User: How does this nanobody sit on its target, a PqqD family protein from Deinococcus?

Target: MNQKYEVNPDVLVTDLDDELALLDPHTSRMYTLNAVGRAIWQALRVGGKREDQLVQVVTQEFDVAASQAQADIRTLLGDLDREGLVRRV

Starting nanobody: QVQLQESGGGLVQTGGSLRLSCKASGRTSSIYSMAWSRQAPGKQREFVASIGVDSGGTYYSGSVKGRFTVSRDNAKETVYLQMNDLKPEDSAVYYCAAGSSPLIANTGDGGIYWGRGTQVTVSS

The predicted pose of the binder on its target:
């Protein structure tokens, strides 16, 4: 519950309408976030966030059950951390 | 490698209903989410709704809350968008999209797969 995440500042970012493209310049890997993932990334760019803070961002912007948003955010943060796109702080 | 075919668009009166379908074909085993976005002339594409393939979890934009329902038929690899209480501002080309997770990143192939779109026109 106290774990915060922040974006890796080396990641390059391009807006694609309701999506977001990420490029890791060290691996040349490209990633695309859908509209919900984009909202989460944008919140993390402002500053480090806990999971519960991200749930509030998502449930305020989208119509989704809070438990569903929490599960999806946990999965997303795990994937982004594994790929080195975010880091624990 | 994934192809998406939308259908079900058309002309409808304000207050009416339409049901859109999107069938996925090709390498569909890598699809973990399907979504609907729409684009009106002169505007950016905007998110409408999504559904997770495994979880069944749904997301809706605030503009369609309570009026649209997204659902999926796993056996047919098809996602649906039931649109009720349609308004003129819902007029747009509706696009189906498929991605490798409910929220998130596609790796390896550089993107999300998109269909060609189906026109929905809501008259006053």
């Amino acid at each position: 519950m106290n774990q915060k995440y922040e974006v890796n500042p080396d990641v390059l970012v391009t807006d694609l309408d309701d999506e977001l493209a990420l490029l890791d310049p060290h691996t040349s890997r490209m990633y695309t976030l859908n509209a919900v993932g984009r909202a989460i990334w944008q919140a993390l760019r402002v500053g480090g966030k806990r999971e519960d803070q991200l749930v509030q961002v998502v449930t305020q912007e989208f119509d989704v059950a809070a438990s569903q948003a929490q599960a999806d955010i946990r999965t997303l943060l795990g994937d982004l951390d594994r790929e080195g796109l975010v880091r624990r702080v | 490698q994934v192809q998406l075919q939308e259908s079900g668009g058309g002309l409808v009166q304000t207050g009416g209903s339409l049901r859109l379908s999107c069938k996925a074909s090709g390498r569909t085993s890598s699809i973990y989410s399907m979504a609907w976005s729409r684009q009106a002339p002169g505007k950016q594409r905007e998110f409408v709704a999504s559904i997770g393939v495994d979880s069944g979890g749904t997301y809706y934009s605030g503009s369609v809350k309570g009026r649209f329902t997204v659902s999926r038929d796993n056996a047919k690899e098809t996602v649906y968008l039931q649109m009720n209480d349609l308004k003129p501002e819902d007029s747009a080309v509706y696009y189906c999209a498929a991605g490798s997770s409910p929220l998130i990143a596609n790796t390896g192939d550089g993107g999300i797969y998109w269909g060609r779109g189906t026109q929905v026109t809501v008259s006053s």

Expert: All structures and outcomes here are computed, not measured in experiments. Numbering runs sequentially along each chain, without an antibody scheme.

The binder's CDR3 makes backbone hydrogen bonds to target Thr32 and Asn34. Its Leu103 rests on target Val36, Asp72 and Leu76, and its Ile104 on target Leu33, Leu76 and Asp79. In CDR2, Tyr59 lies against target Val36, Val58, Phe62 and Val64 and hydrogen-bonds to Asp72. Framework Arg45 forms salt bridges with target Asp18 and Glu19.

User: What does Ile104Met do?

Expert: It is predicted to strengthen binding and becomes the incumbent, the best design so far. Methionine keeps isoleucine's contacts and also reaches target Tyr31 and Leu80, while binder Thr107 gains a backbone hydrogen bond to target Met30. The longer, flexible side chain probably fills this largely hydrophobic patch better.

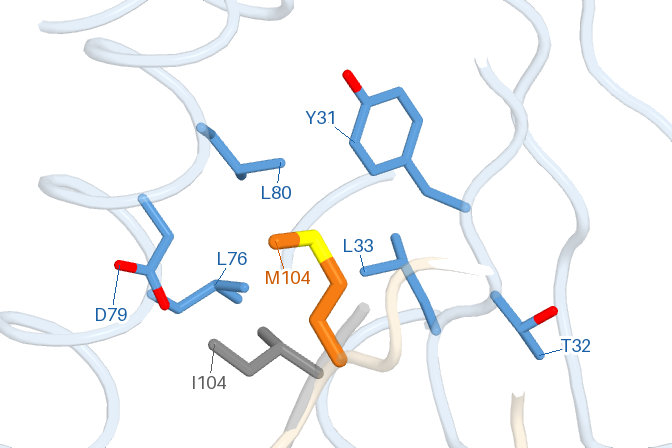
Ile104Met near target Tyr31, Leu33, Leu76 and Leu80, with the old side chain gray, the new one orange and target residues blue. Each close-up shows one of several predicted models, with close polar atoms joined by dashes; some don't hold up in repeat predictions, and the text doesn't count them.

User: What about Tyr59Val, Leu103Val, Asn106Gly and Thr107Val together?

Expert: This candidate scores far below the incumbent, which stays. No reliable bound arrangement emerges. Shortening Tyr59 and Leu103 could loosen the hold on target Val36 and Asp72, but no single mutation can be blamed.

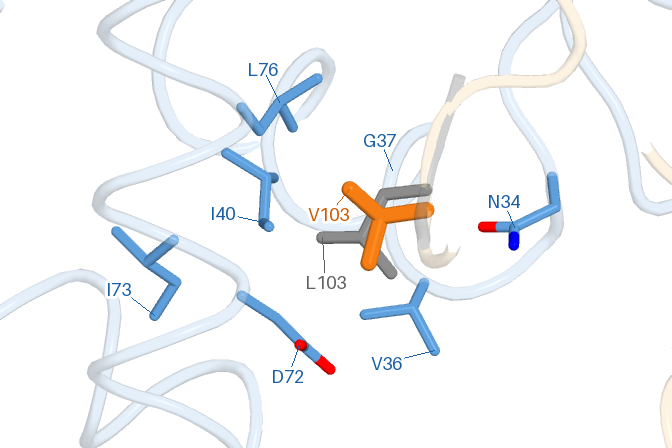
Leu103Val with target Asn34, Val36, Asp72 and Leu76.

User: And Tyr32Lys, Pro102Phe, Ala105Asp and Thr107Val?

Expert: Computed binding goes up, and all four carry forward. Val107 keeps the backbone bond to target Met30 and adds packing against Tyr31, which may suit a nonpolar side chain. Phe102 and Asp105 repeat their predecessors' contacts, and binder position 32 has no consistent target contact before or after. The gain belongs to the set as a whole.

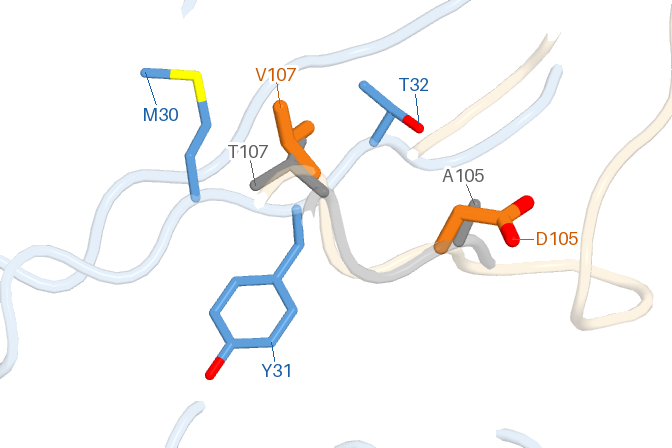
Thr107Val and Ala105Asp with target Met30, Tyr31 and Thr32.

User: How does Leu103Lys fare?

Expert: It is computed to be strongly unfavorable and is dropped. Leucine's packing and its backbone bond to target Asn34 vanish, leaving lysine only grazing target Thr32. Binder Met104 also loses target Leu76. Although target Asp72 is nearby, a charge seems poorly suited to the space by Val36 and Leu76.

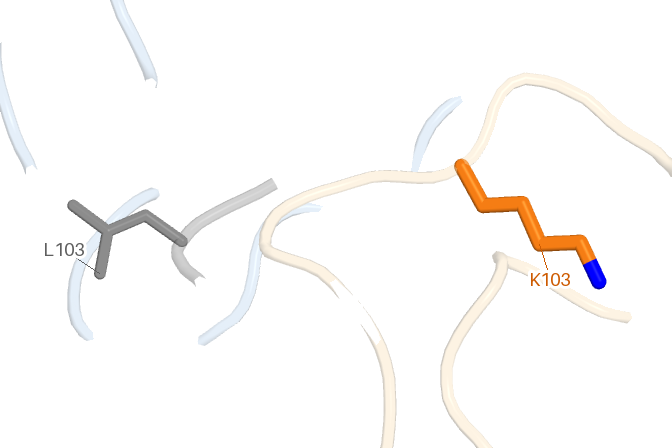
Leu103Lys, with the old binder laid onto the new pose and no target residue close enough to draw.

User: What happens with Gly57Asn in CDR2?

Expert: Computed binding goes down sharply, so glycine stays. Glycine only brushes target Gln68, whereas asparagine packs against it and forms a hydrogen bond. These contacts do not explain the loss. The loop may need a backbone shape that glycine adopts more easily.

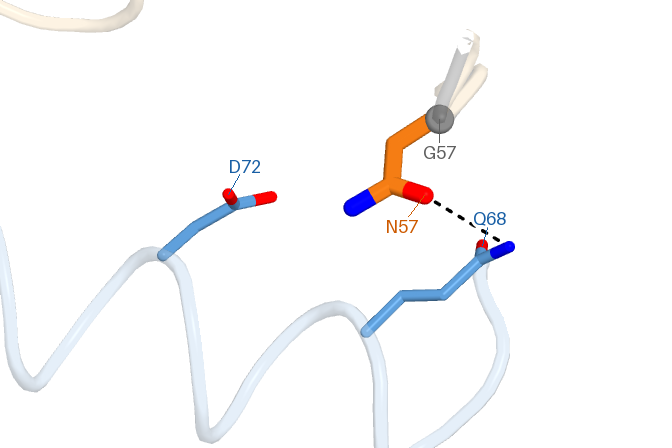
Gly57Asn with target Gln68 and Asp72.

User: And Asp105Glu?

Expert: It scores about level with the incumbent, so aspartate remains. Both residues bond to target Thr32 through the backbone, which plausibly makes side-chain length unimportant.

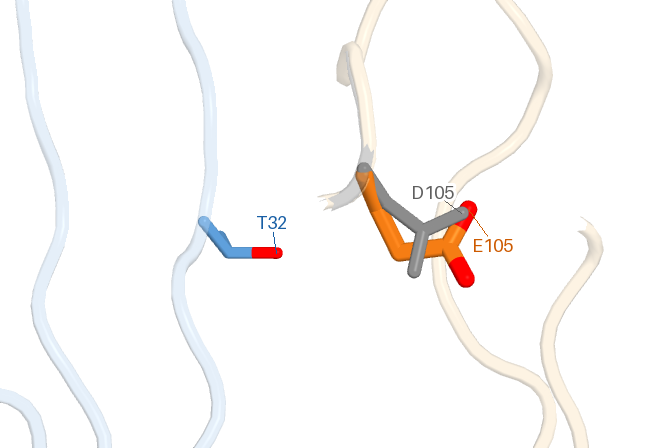
Asp105Glu with target Thr32.

User: What comes of Gly57Asn, Phe102Tyr, Leu103Arg and Met104Asp?

Expert: The combination is predicted to weaken binding greatly and is set aside. It has no dependable pose. Gly57Asn is already unfavorable alone, and charges now replace two hydrophobic CDR3 residues, with Asp104 potentially facing the like-charged target Asp79. Their separate effects are unresolved.

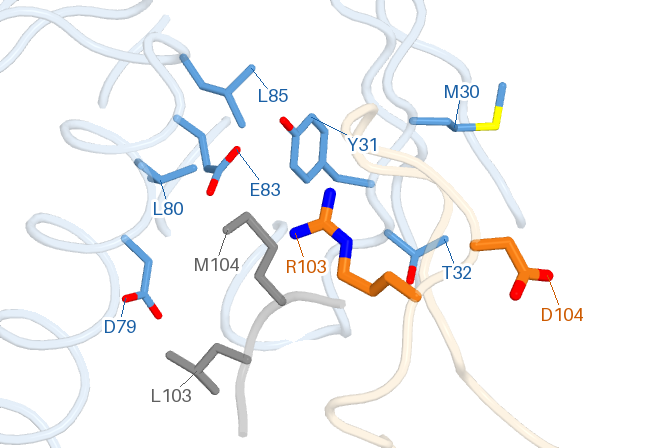
Leu103Arg and Met104Asp laid onto the earlier design's pose, with target Tyr31, Asp79, Leu80 and Glu83.

User: What does Ile112Arg do?

Expert: This candidate scores above the incumbent and replaces it. Isoleucine only skims target Glu19 and Thr32, while arginine packs against Glu19 and forms a salt bridge. Binder Arg45 gives up its own bridge to Glu19 but gains packing on target Asp18, and binder Trp114 settles against Glu19. A second positive charge likely lets the binder serve this acidic stretch better.

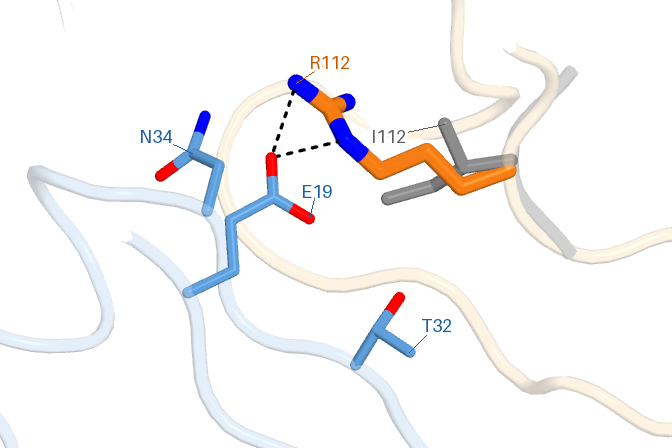
Ile112Arg with target Glu19, Thr32 and Asn34.

User: How about Asp105Met?

Expert: Computed binding is essentially unchanged, and the incumbent keeps Asp105. Met105 trades the backbone bond to target Thr32 for packing on Tyr31, Leu33, Asp79 and Leu80, much of Met104's usual site. Met104 takes over Leu103's backbone bond to target Asn34, and Phe102 moves from target Asp72 to Asp79. The loop appears to slip by one residue, filling the same patch with another methionine for no net gain.

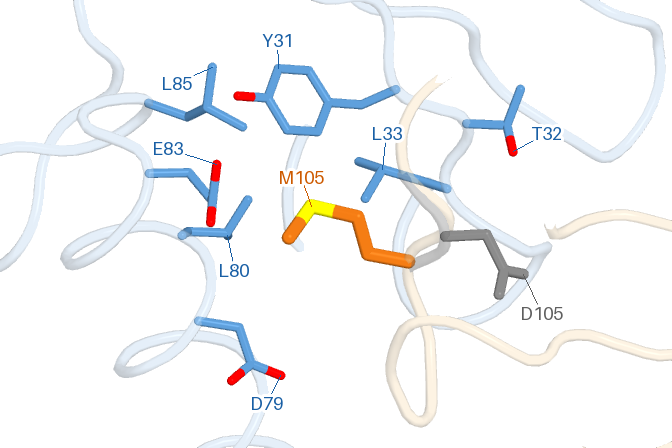
Asp105Met with target Tyr31, Thr32, Leu33, Asp79 and Leu80.

User: And Tyr59Ile?

Expert: It is predicted to weaken binding, so tyrosine stays. Isoleucine still touches target Val36, Phe62 and Val64, but loses Val58 and Asp72, including the hydrogen bond. Binder Thr58 gains a backbone bond to target Gln68, apparently too little to replace the ring's reach and its hydroxyl.

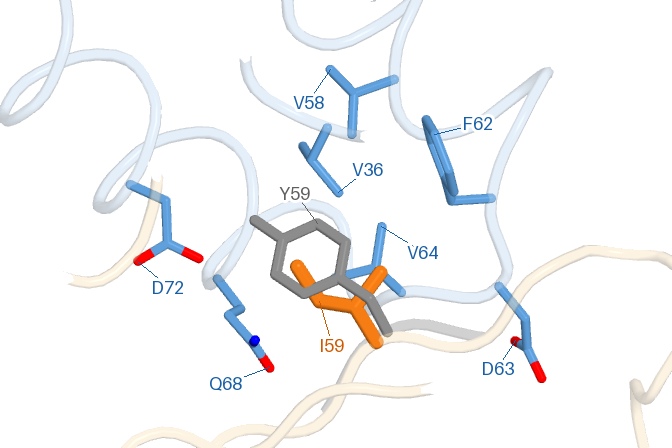
Tyr59Ile with target Val36, Val58, Phe62, Val64 and Asp72.

User: What about Leu103Ile?

Expert: The mutation is computed to be about neutral, and leucine is retained. Isoleucine preserves the backbone bond to target Asn34 and the packing on Val36, Asp72 and Leu76, and also packs against Asn34. The site seems to accept either branching pattern.

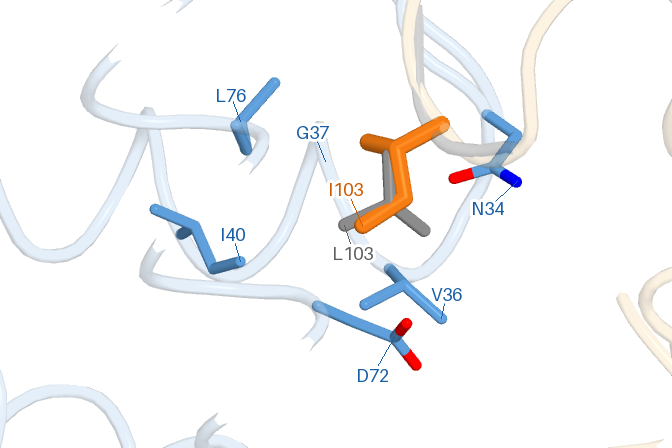
Leu103Ile with target Asn34, Val36, Asp72 and Leu76.

User: And Leu103Thr?

Expert: It scores much the same as the incumbent, which is kept. Threonine loses target Asp72 but holds Val36, Leu76 and the backbone bond to Asn34. A compact, uncharged residue appears sufficient, even a somewhat polar one.

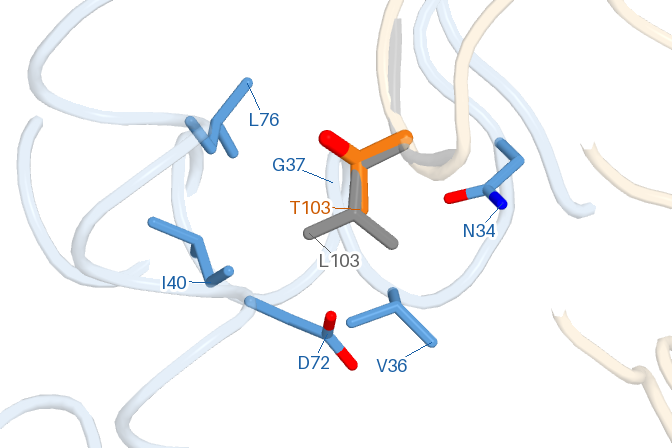
Leu103Thr with target Asn34, Val36, Asp72 and Leu76.

User: How do Phe102Asn, Leu103Trp, Asn106Arg and Arg112Tyr fare together?

Expert: Computed binding goes down, and none is adopted. Asn102 loses packing on target Asp72. Trp103 leaves target Val36, reaching Thr75 and hydrogen-bonding to Asp79. Arg106 sits near the like-charged target Arg29. Tyr112 replaces the salt bridge to target Glu19 with a hydrogen bond, though binder Arg45 regains its bridge there. Any of these mutations could contribute.

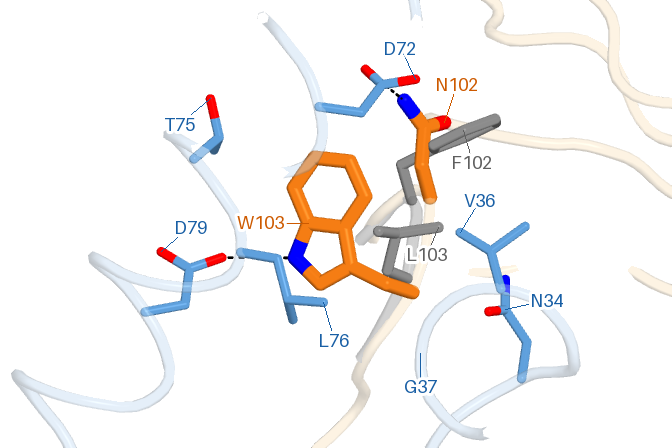
Leu103Trp and Phe102Asn with target Asn34, Val36, Asp72, Thr75 and Asp79.

User: What does Tyr59Leu do?

Expert: It scores far below the incumbent, so Tyr59 remains. Leucine keeps only target Val36 and Val64, losing Val58, Phe62 and Asp72. Binder Arg45 also loses hydrogen bonds to target Leu16 and Asp17. As with isoleucine, hydrophobicity alone seems insufficient, and the loss of Phe62 may help explain the larger drop.

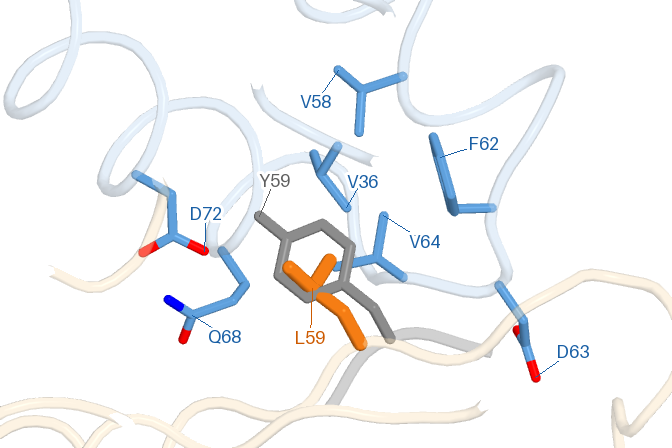
Tyr59Leu with target Val36, Val58, Phe62, Val64 and Asp72.

User: And Gly57Ser, Thr58Tyr, Phe102His and Asp105Lys?

Expert: The set is computed to be strongly unfavorable and is not kept. Ser57 and His102 each gain a hydrogen bond to target Asp72, Tyr58 remains peripheral, and Lys105 keeps the backbone bond to target Thr32. The contacts do not account for the drop. Replacing Gly57 is a suspect, given Gly57Asn, but it is not isolated here.

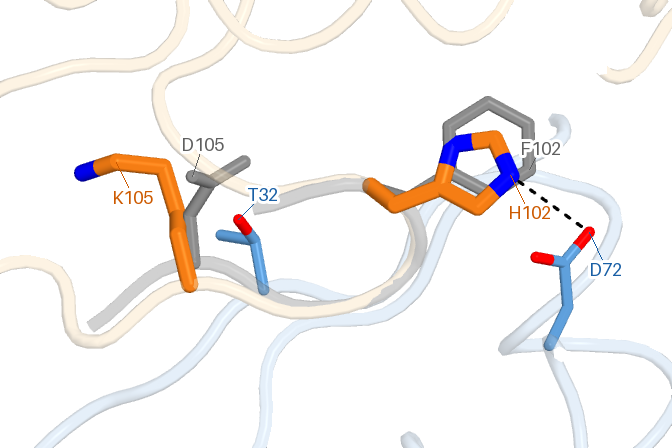
Phe102His and Asp105Lys with target Thr32 and Asp72.

User: What about Tyr59Leu, Phe102Asp, Asn106Ser and Val107Asp?

Expert: Computed binding goes down steeply, leaving the incumbent in place. No convincing pose is found. Tyr59Leu is very unfavorable by itself, and Asp102 might repel target Asp72 while Asp107 puts a charge beside target Met30 and Tyr31.

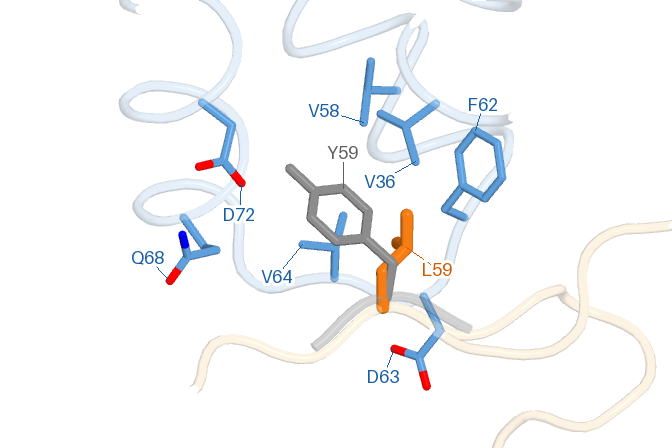
Tyr59Leu laid onto the earlier design's pose, with target Val36, Phe62, Val64 and Asp72.

User: Which design comes out best overall?

Expert: The one carrying Tyr32Lys, Pro102Phe, Ile104Met, Ala105Asp, Thr107Val and Ile112Arg. It scores far above the start, with a confidently predicted interface.

Final nanobody: QVQLQESGGGLVQTGGSLRLSCKASGRTSSIKSMAWSRQAPGKQREFVASIGVDSGGTYYSGSVKGRFTVSRDNAKETVYLQMNDLKPEDSAVYYCAAGSSFLMDNVGDGGRYWGRGTQVTVSS

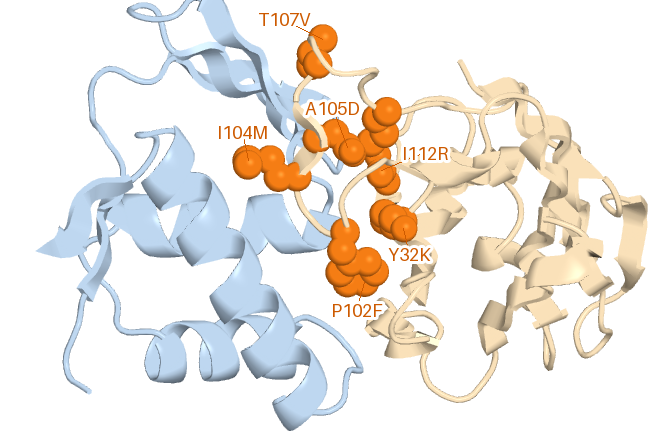
The whole final complex, target pale blue and binder pale orange, with side chains that differ from the start as orange spheres.

User: What does this target want from a binder?

Expert: The predictions favor a CDR3 whose backbone bonds to target Met30, Thr32 and Asn34, with a long hydrophobic side chain like Met104 against target Tyr31, Leu33, Leu76 and Leu80. Binder position 103 suits an uncharged leucine, isoleucine or threonine, while 105 accepts aspartate, glutamate or methionine. Phe102 and Val107 are favored only as part of a group.

They also favor Tyr59, which spans the patch around target Val36 and Phe62 and bonds to Asp72, and arginines at binder positions 45 and 112 facing target Asp18 and Glu19. They argue against aliphatic replacements for Tyr59, lysine at 103 and probably any side chain at Gly57, even one that adds a hydrogen bond.